# Reshaping a nanobody against the SgrAlc control protein

Our starting design is a nanobody that rests its CDR2 and CDR3 loops against a mostly helical surface of the SgrAlc control protein, from Pseudomonadota.

Here is the target: MGPTSNFGPVIRSLRQRQRWSQERLAELANLNRTYVGEIERGDVVPSLLTAHKLAVALQTPLSVLIARCEHRATACGSGKPAGN

And here is the starting binder: QVQLVESGGGSVQAGGSLRLSCAASGRTSSIYTMAWFRQAPGKERENVAVIVLDLNRTYYAESVKGRFTISRDNAKNTVYLQMNSLKPEDTAVYYCAATNDEYATLYRPSSYQYWGQGTQVTVSS

A model of the two together, with the target as the first chain:
């Protein structure tokens, strides 16, 4: 799973910084609570519309979330995280 | 240990322009994102503009699109907000904010760890 497998962990990271439950994020994104959990775990690949709903709820542009997914995919293979 | 200092606020008539500056000092190499927020009396602090430094991308509140521009100095530690076509509803205290968290939500004040003291902008009709 390339960059799309990183989407769930990225969403989880932003949600956790807000100290939101998955239920709270689902409420804000107008999504089913179980579905948010499946997305965060990588059990499902969300549609573009669903990804956009999550970005809006997290008050972060979807393009930034995707860029973070792409950068995260390369960090595991070579070492240092950005922002030291 | 990042310190932010805003400057450039003041009073101007509607239709005028101002340029705000935010100078960052301290451990600035770890900053991912800087933003401008504003707070009018009796209102919540709201995002005005964001610059995501590592992606070199800018984002704006809908109310200021086309009128405000966020930018950075080539020397890196200063961010500007150019405010054109100012309206009375732009009257507020403007705050510079920064975060070293790659996964900060961009438009929420709670996502930013470092804040300036604020600079007053007053737009008279």
């Amino acid at each position: 799973m390339g960059p799309t497998s990183n989407f769930g962990p990225v969403i989880r990271s932003l949600r956790q910084r807000q100290r939101w439950s998955q239920e709270r994020l689902a409420e804000l994104a107008n999504l089913n609570r179980t579905y948010v959990g499946e997305i965060e775990r990588g059990d499902v690949v969300p549609s573009l519309l669903t990804a956009h709903k999550l970005a809006v709820a997290l008050q972060t542009p979807l393009s930034v979330l995707i860029a973070r997914c792409e950068h995260r995919a390369t960090a595991c293979g070579s070492g240092k995280p950005a922002g030291n | 240990q990042v310190q932010l200092v805003e400057s450039g606020g003041g009073s101007v008539q509607a239709g005028g322009s101002l340029r705000l500056s935010c100078a960052a000092s301290g451990r600035t190499s770890s900053i991912y994102t800087m933003a401008w927020f504003r707070q009018a009396p009796g209102k919540e602090r709201e995002n005005v503009a964001v610059i995501v430094l590592d992606l070199n991308r800018t984002y704006y509140a809908e109310s200021v699109k086309g009128r405000f521009t966020i930018s950075r100095d080539n020397a890196k530690n200063t961010v500007y907000l150019q405010m054109n076509s100012l309206k009375p509803e732009d009257t507020a205290v403007y705050y510079c904010a920064a975060t070293n968290d790659e996964y900060a939500t961009l438009y929420r004040p709670s996502s930013y760890q470092y804040w300036g003291q604020g600079t007053q902008v007053t737009v008279s009709s």

Every structure and binding outcome here is computed, not measured. Numbering runs sequentially along each chain, without an antibody scheme.

From CDR3, the binder's Tyr103 lies against target Val10, Ser13, Leu14 and Arg17, while its Leu106 and Tyr107 form backbone hydrogen bonds with target Gln59. CDR2 covers the target from Pro61 to Arg68.

## E102S and T105I

E102S and T105I on the binder: predicted binding is far down against the running best, our starting design. In CDR3, Glu102 touches target Arg68 and hydrogen-bonds to it through the backbone, while Thr105 sits among target Leu14, Gln18 and Leu58. The variant has no reliable placement, and we can't separate the two effects.

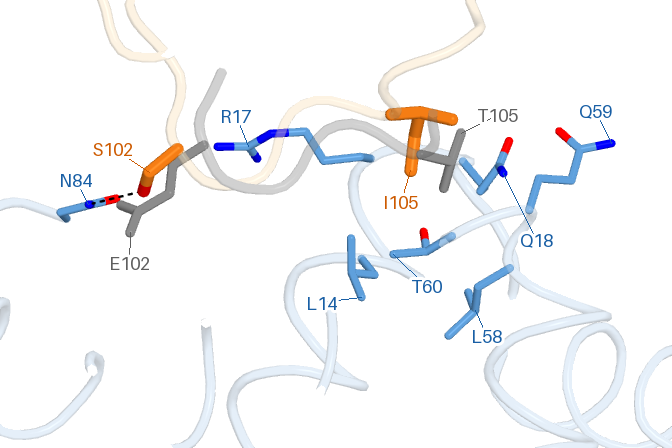
T105I and E102S with target Leu14, Gln18 and Leu58; old side chains are gray, new ones orange and target residues blue. Each close-up shows one of several predicted models, with close polar atoms joined by dashes; only those that persist from model to model count as bonds in the text.

## A104T and Y107S

Taken together, A104T and Y107S appear to strongly disfavor predicted binding. Binder Ala104 only grazes target Leu14 and Thr60, whereas binder Tyr107 leans on target Gln59 and Pro61. Losing the ring or crowding position 104 could explain why no convincing complex emerges.

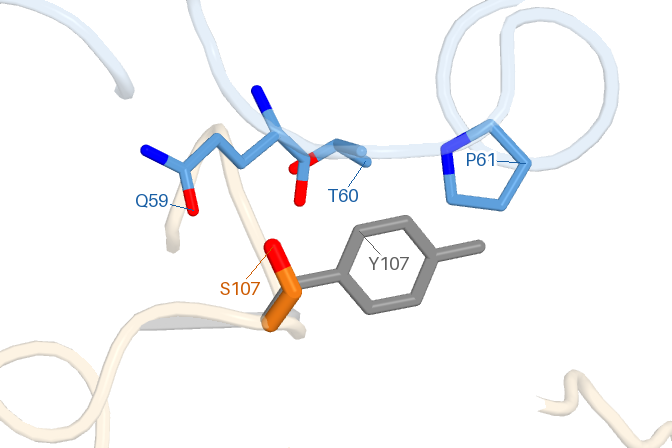
Y107S laid onto the earlier pose, with target Gln59, Thr60 and Pro61.

## T105F

What T105F does, basically, is sharply reduce predicted binding. The binder's Thr105 hydrogen-bonds to target Gln18, and with phenylalanine the pose becomes uncertain. A rigid ring may fit poorly between the target helices carrying Leu14 and Leu58.

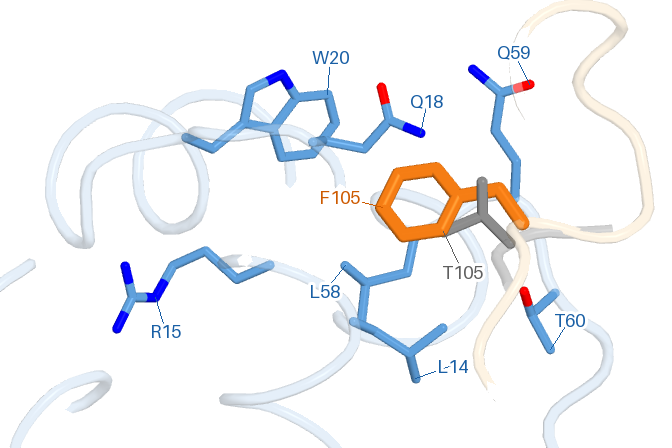
T105F with target Leu14, Gln18, Trp20 and Leu58.

## L55K and Y59D

L55K and Y59D, in CDR2, put predicted binding far below the running best. Binder Leu55 touches target Val64, Ala67 and Arg68, and binder Tyr59 covers target Pro61 and Val64 while hydrogen-bonding to Ser63. We get no dependable new pose, but charges plausibly suit this largely nonpolar patch poorly.

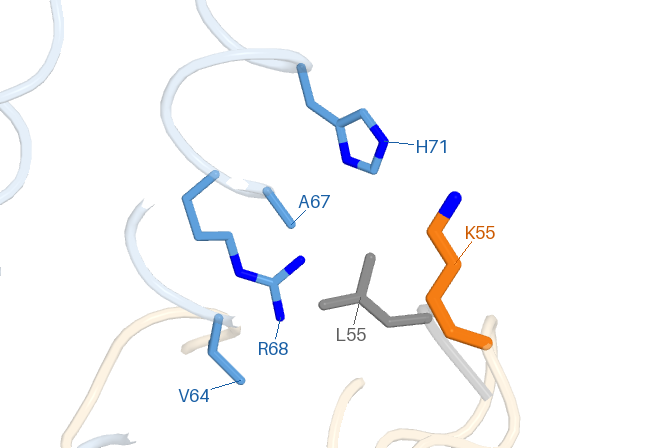
L55K laid onto the earlier pose, with target Val64, Ala67 and Arg68.

## D101P

Taken on its own, D101P appears to strongly disfavor computed binding. Asp101, in CDR3, forms a salt bridge with target Arg17. Proline removes the charge and constrains the backbone, and either could leave the binder without a settled position.

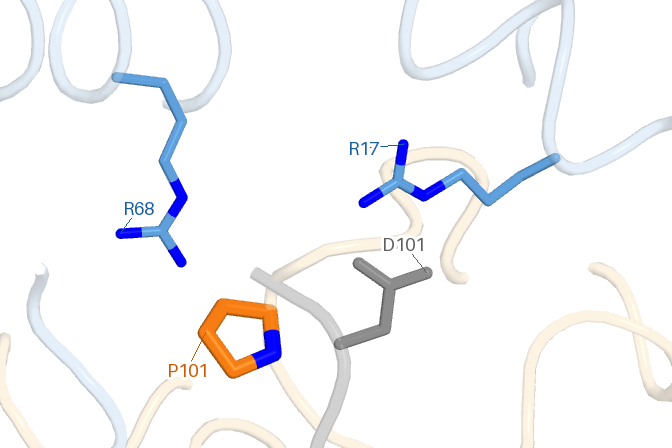
D101P laid onto the earlier pose, with target Arg17 and Arg68.

## E102W and L106W

What E102W and L106W do is cut predicted binding steeply. Binder Glu102 lies against target Arg68, and binder Leu106 against target Thr60, Pro61 and Val64. Two tryptophans may be too bulky here, though we have no trustworthy structure to check.

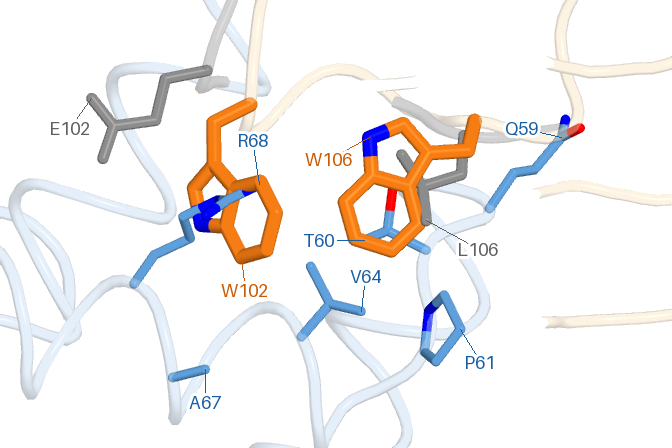
E102W and L106W laid onto the earlier pose, with target Pro61, Val64 and Arg68.

## T105L

T105L on the binder: predicted binding is far up against the running best. Leucine gives up the hydrogen bond to target Gln18, still touches Leu14, Gln18 and Leu58, and now reaches Trp20. Binder Tyr107 also gains contact with target Thr60. Leucine probably fills this hydrophobic pocket in a way the stiffer phenylalanine cannot. We carry it forward.

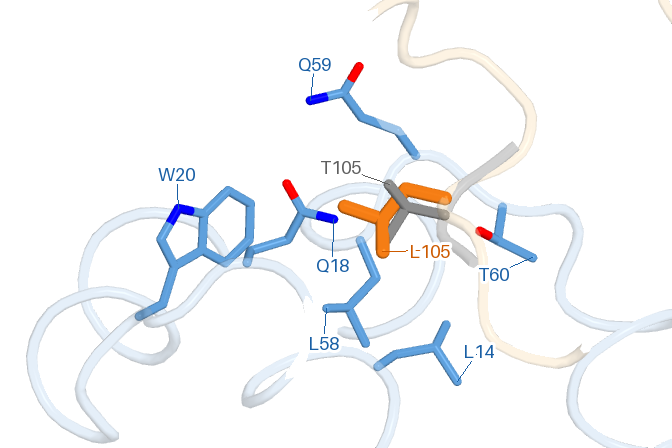
T105L with target Leu14, Gln18, Trp20 and Leu58.

## Y103W and Y107M

As a pair, Y103W and Y107M appear to strongly disfavor modelled binding. Binder Trp103 touches target Arg68 and Arg72 but loses tyrosine's Val10 contact and Arg72 hydrogen bond. Binder Met107 keeps its backbone bond but lets go of target Pro61. CDR2 also loses its hydrogen bonds to target Ser63, suggesting that the disturbance spreads.

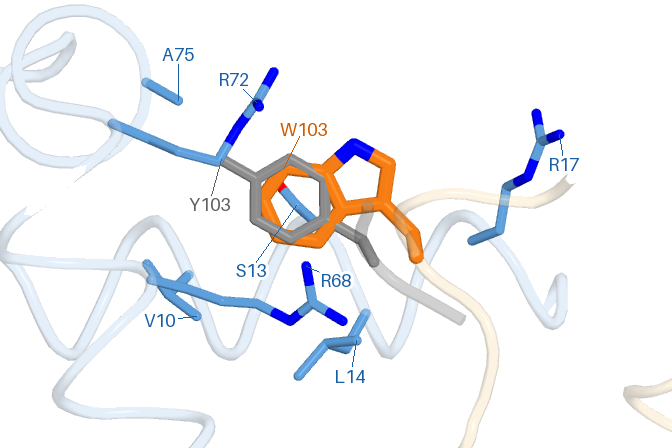
Y103W with target Val10, Arg17, Arg68 and Arg72.

## R57W

What R57W does, basically, is greatly reduce expected binding. Arg57, in CDR2, hydrogen-bonds to the backbone of target Ser63. With tryptophan the complex is poorly defined, perhaps because the broad ring lacks room.

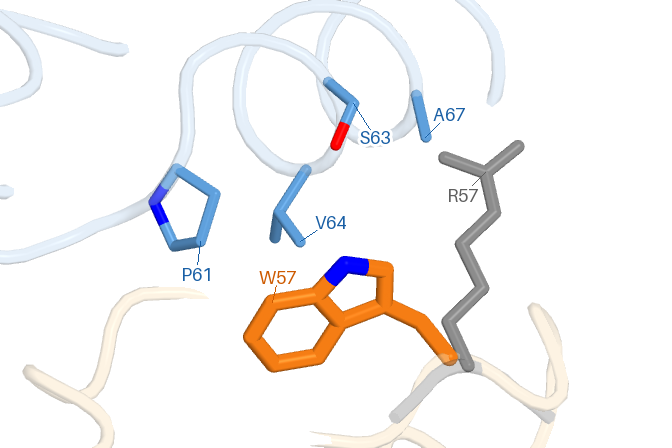
R57W with target Pro61, Ser63 and Val64.

## Y59I and L105F

Y59I and L105F send predicted binding far below the running best. Isoleucine lacks the hydroxyl that binder Tyr59 offers target Ser63, and phenylalanine replaces the leucine that reaches target Trp20. No clear pose results. Phenylalanine has already fared badly alone, so we learn little about Y59I.

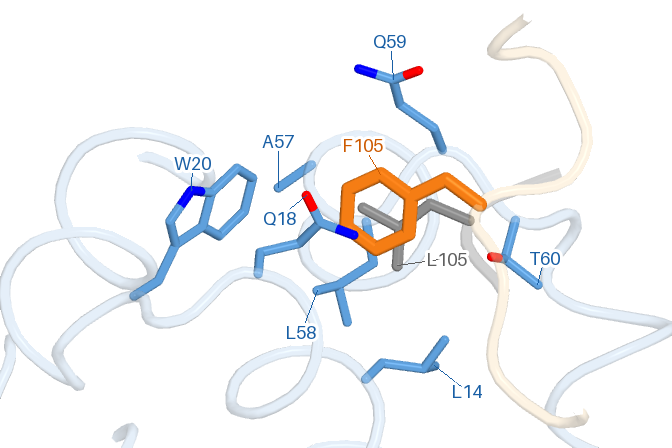
L105F with target Leu14, Trp20 and Leu58.

## R57M and L105S

Taken together, R57M and L105S appear to favor predicted binding. Binder Met57 rests against target Ser63, replacing arginine's hydrogen bond. Binder Ser105 trades leucine's nonpolar contacts for hydrogen bonds to target Gln18 and the Leu58 backbone, so this pocket seems to accept a small polar residue too.

Elsewhere, binder Arg108 gains packing against target Gln18, binder Ser111 loses its bond to that residue, and binder Leu106 releases target Thr60. Neither substitution can take sole credit, and both go forward.

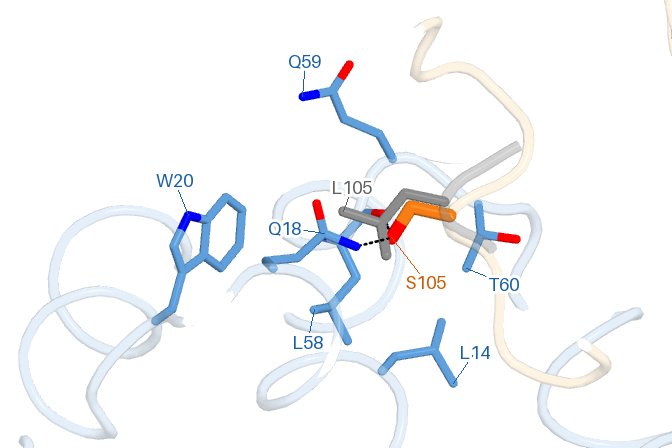
L105S with target Gln18, Trp20 and Leu58.

## Y32W and S105R

What Y32W and S105R do is sharply lower predicted binding. Tyr32, in CDR1, only brushes target Arg68, while binder Ser105 is tucked between target Gln18 and Leu58. Arginine may be too long for that space, but the pose is unresolved and tryptophan could contribute.

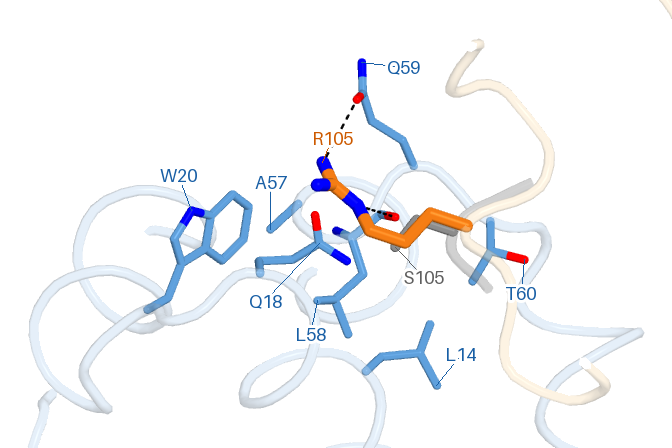
S105R with target Leu14, Gln18 and Leu58.

## S105N and L106I

S105N and L106I on the binder: computed binding is far down against the running best. Asparagine may not reproduce serine's bonds to target Gln18 and Leu58. Isoleucine branches right beside the binder backbone that pairs with target Gln59. Without a reliable complex, both explanations remain guesses.

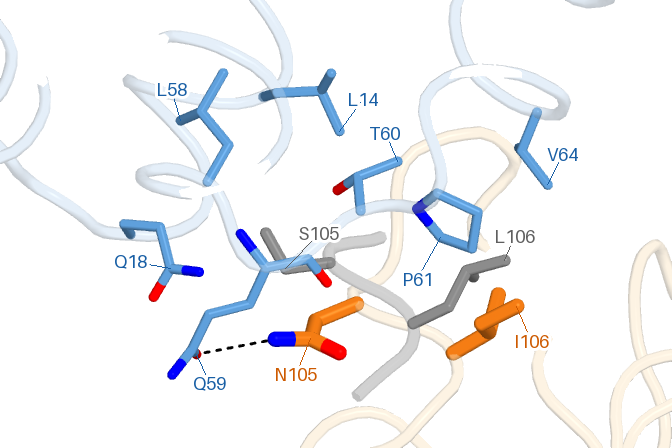
S105N and L106I with target Gln18, Leu58, Gln59 and Val64.

## Y103F

Taken on its own, Y103F appears to be binding-neutral in the prediction. The ring keeps its contacts with target Val10, Ser13, Leu14 and Arg17, adds Arg68, and loses the hydrogen bond to Arg72. Binder Leu106 regains its backbone bond to target Thr60. The ring seems to matter more than the hydroxyl. The running best keeps Tyr103.

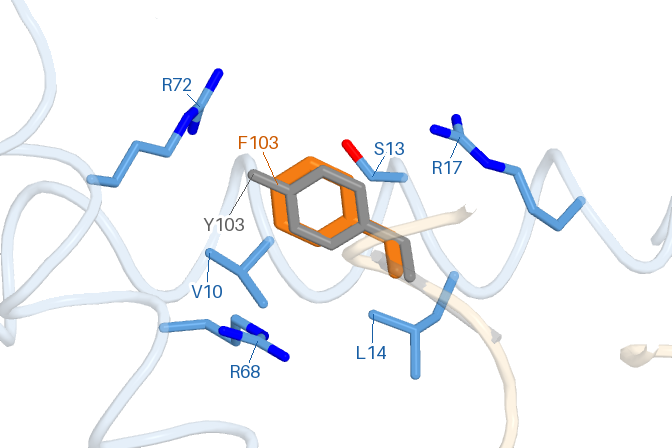
Y103F with target Val10, Leu14, Arg17 and Arg72.

## Y32G and R108M

What Y32G and R108M do, basically, is boost predicted binding. Glycine drops the binder's faint contact with target Arg68. In CDR3, Met108 stays against target Gln18 and Gln59 without arginine's hydrogen bond, and binder Ser111 bonds to Gln18 again. Shedding a positive charge beside an arginine-rich helix may help, but the contacts don't tell us which substitution matters. We keep both.

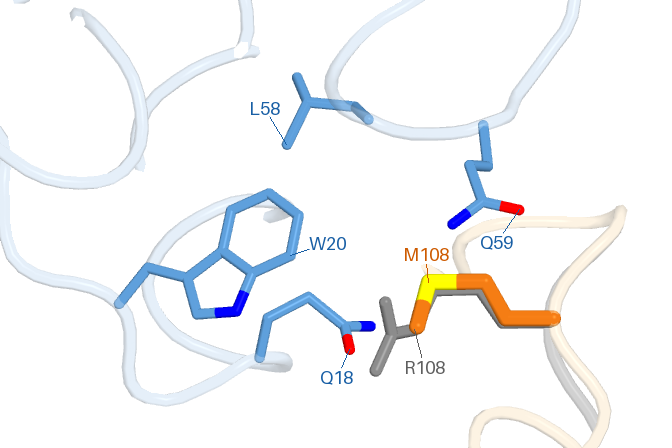
R108M with target Gln18, Trp20 and Gln59.

## S105T and L106I

S105T and L106I leave predicted binding far below the running best. Binder Thr105 recovers its starting contacts but lacks serine's bond to the target Leu58 backbone. Binder Ile106 gains target Thr60 while losing Val64 and the backbone bond with Gln59, and binder Tyr107 slips off Thr60. Both designs containing Ile106 fare poorly, which casts suspicion on it, though neither isolates it.

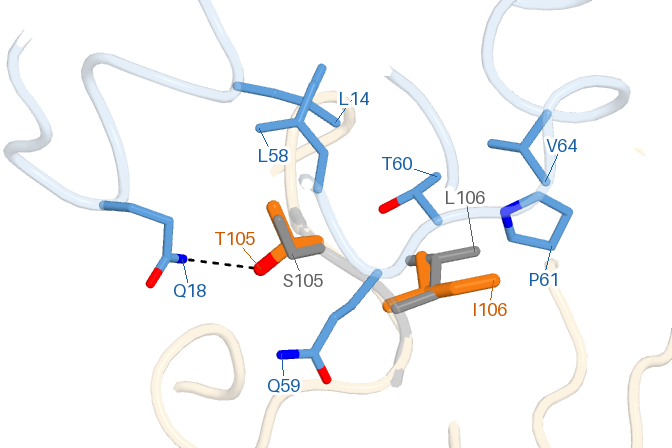
S105T and L106I with target Leu58, Gln59, Thr60 and Val64.

## Y32G, R57M, T105S and R108M together

The overall best design carries these four substitutions, reaching Ser105 by way of leucine. Its modelled interface is confident, and its predicted binding is far better than the start's.

Here is its sequence: QVQLVESGGGSVQAGGSLRLSCAASGRTSSIGTMAWFRQAPGKERENVAVIVLDLNMTYYAESVKGRFTISRDNAKNTVYLQMNSLKPEDTAVYYCAATNDEYASLYMPSSYQYWGQGTQVTVSS

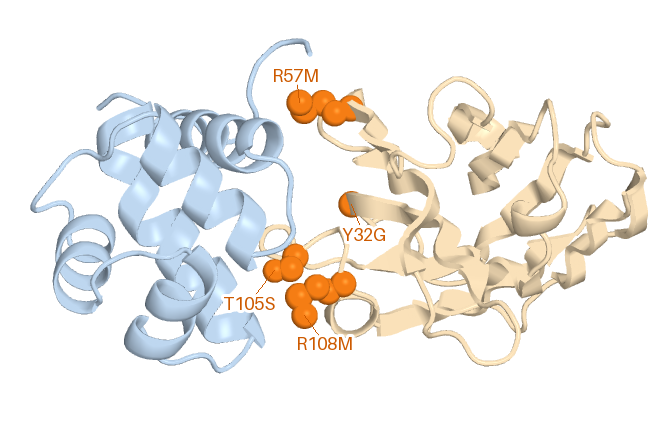
The final complex, with the target pale blue, the binder pale orange and side chains that differ from the start as orange spheres.

So what does this target want? In the binder's CDR3, the predictions favor Asp101 opposite target Arg17, tyrosine or phenylalanine at 103 against the same helix, and Leu106 and Tyr107 along the target's Gln59 to Pro61 loop. At binder position 105, they favor leucine to fill the pocket or, alongside Met57, serine to hydrogen-bond within it.

In CDR2, the best design retains Leu55, Tyr59 and the salt bridge from Asp54 to target Arg68, though Asp54 is never varied. Flexible, uncharged methionine looks suitable at binder positions 57 and 108, each seen only in a pair.

The predictions disfavor proline at binder position 101, tryptophan at 57 and phenylalanine at 105. Less directly, the paired substitutions warn against charges at 55 and 59, reshaping Leu106, and removing the ring of Tyr107.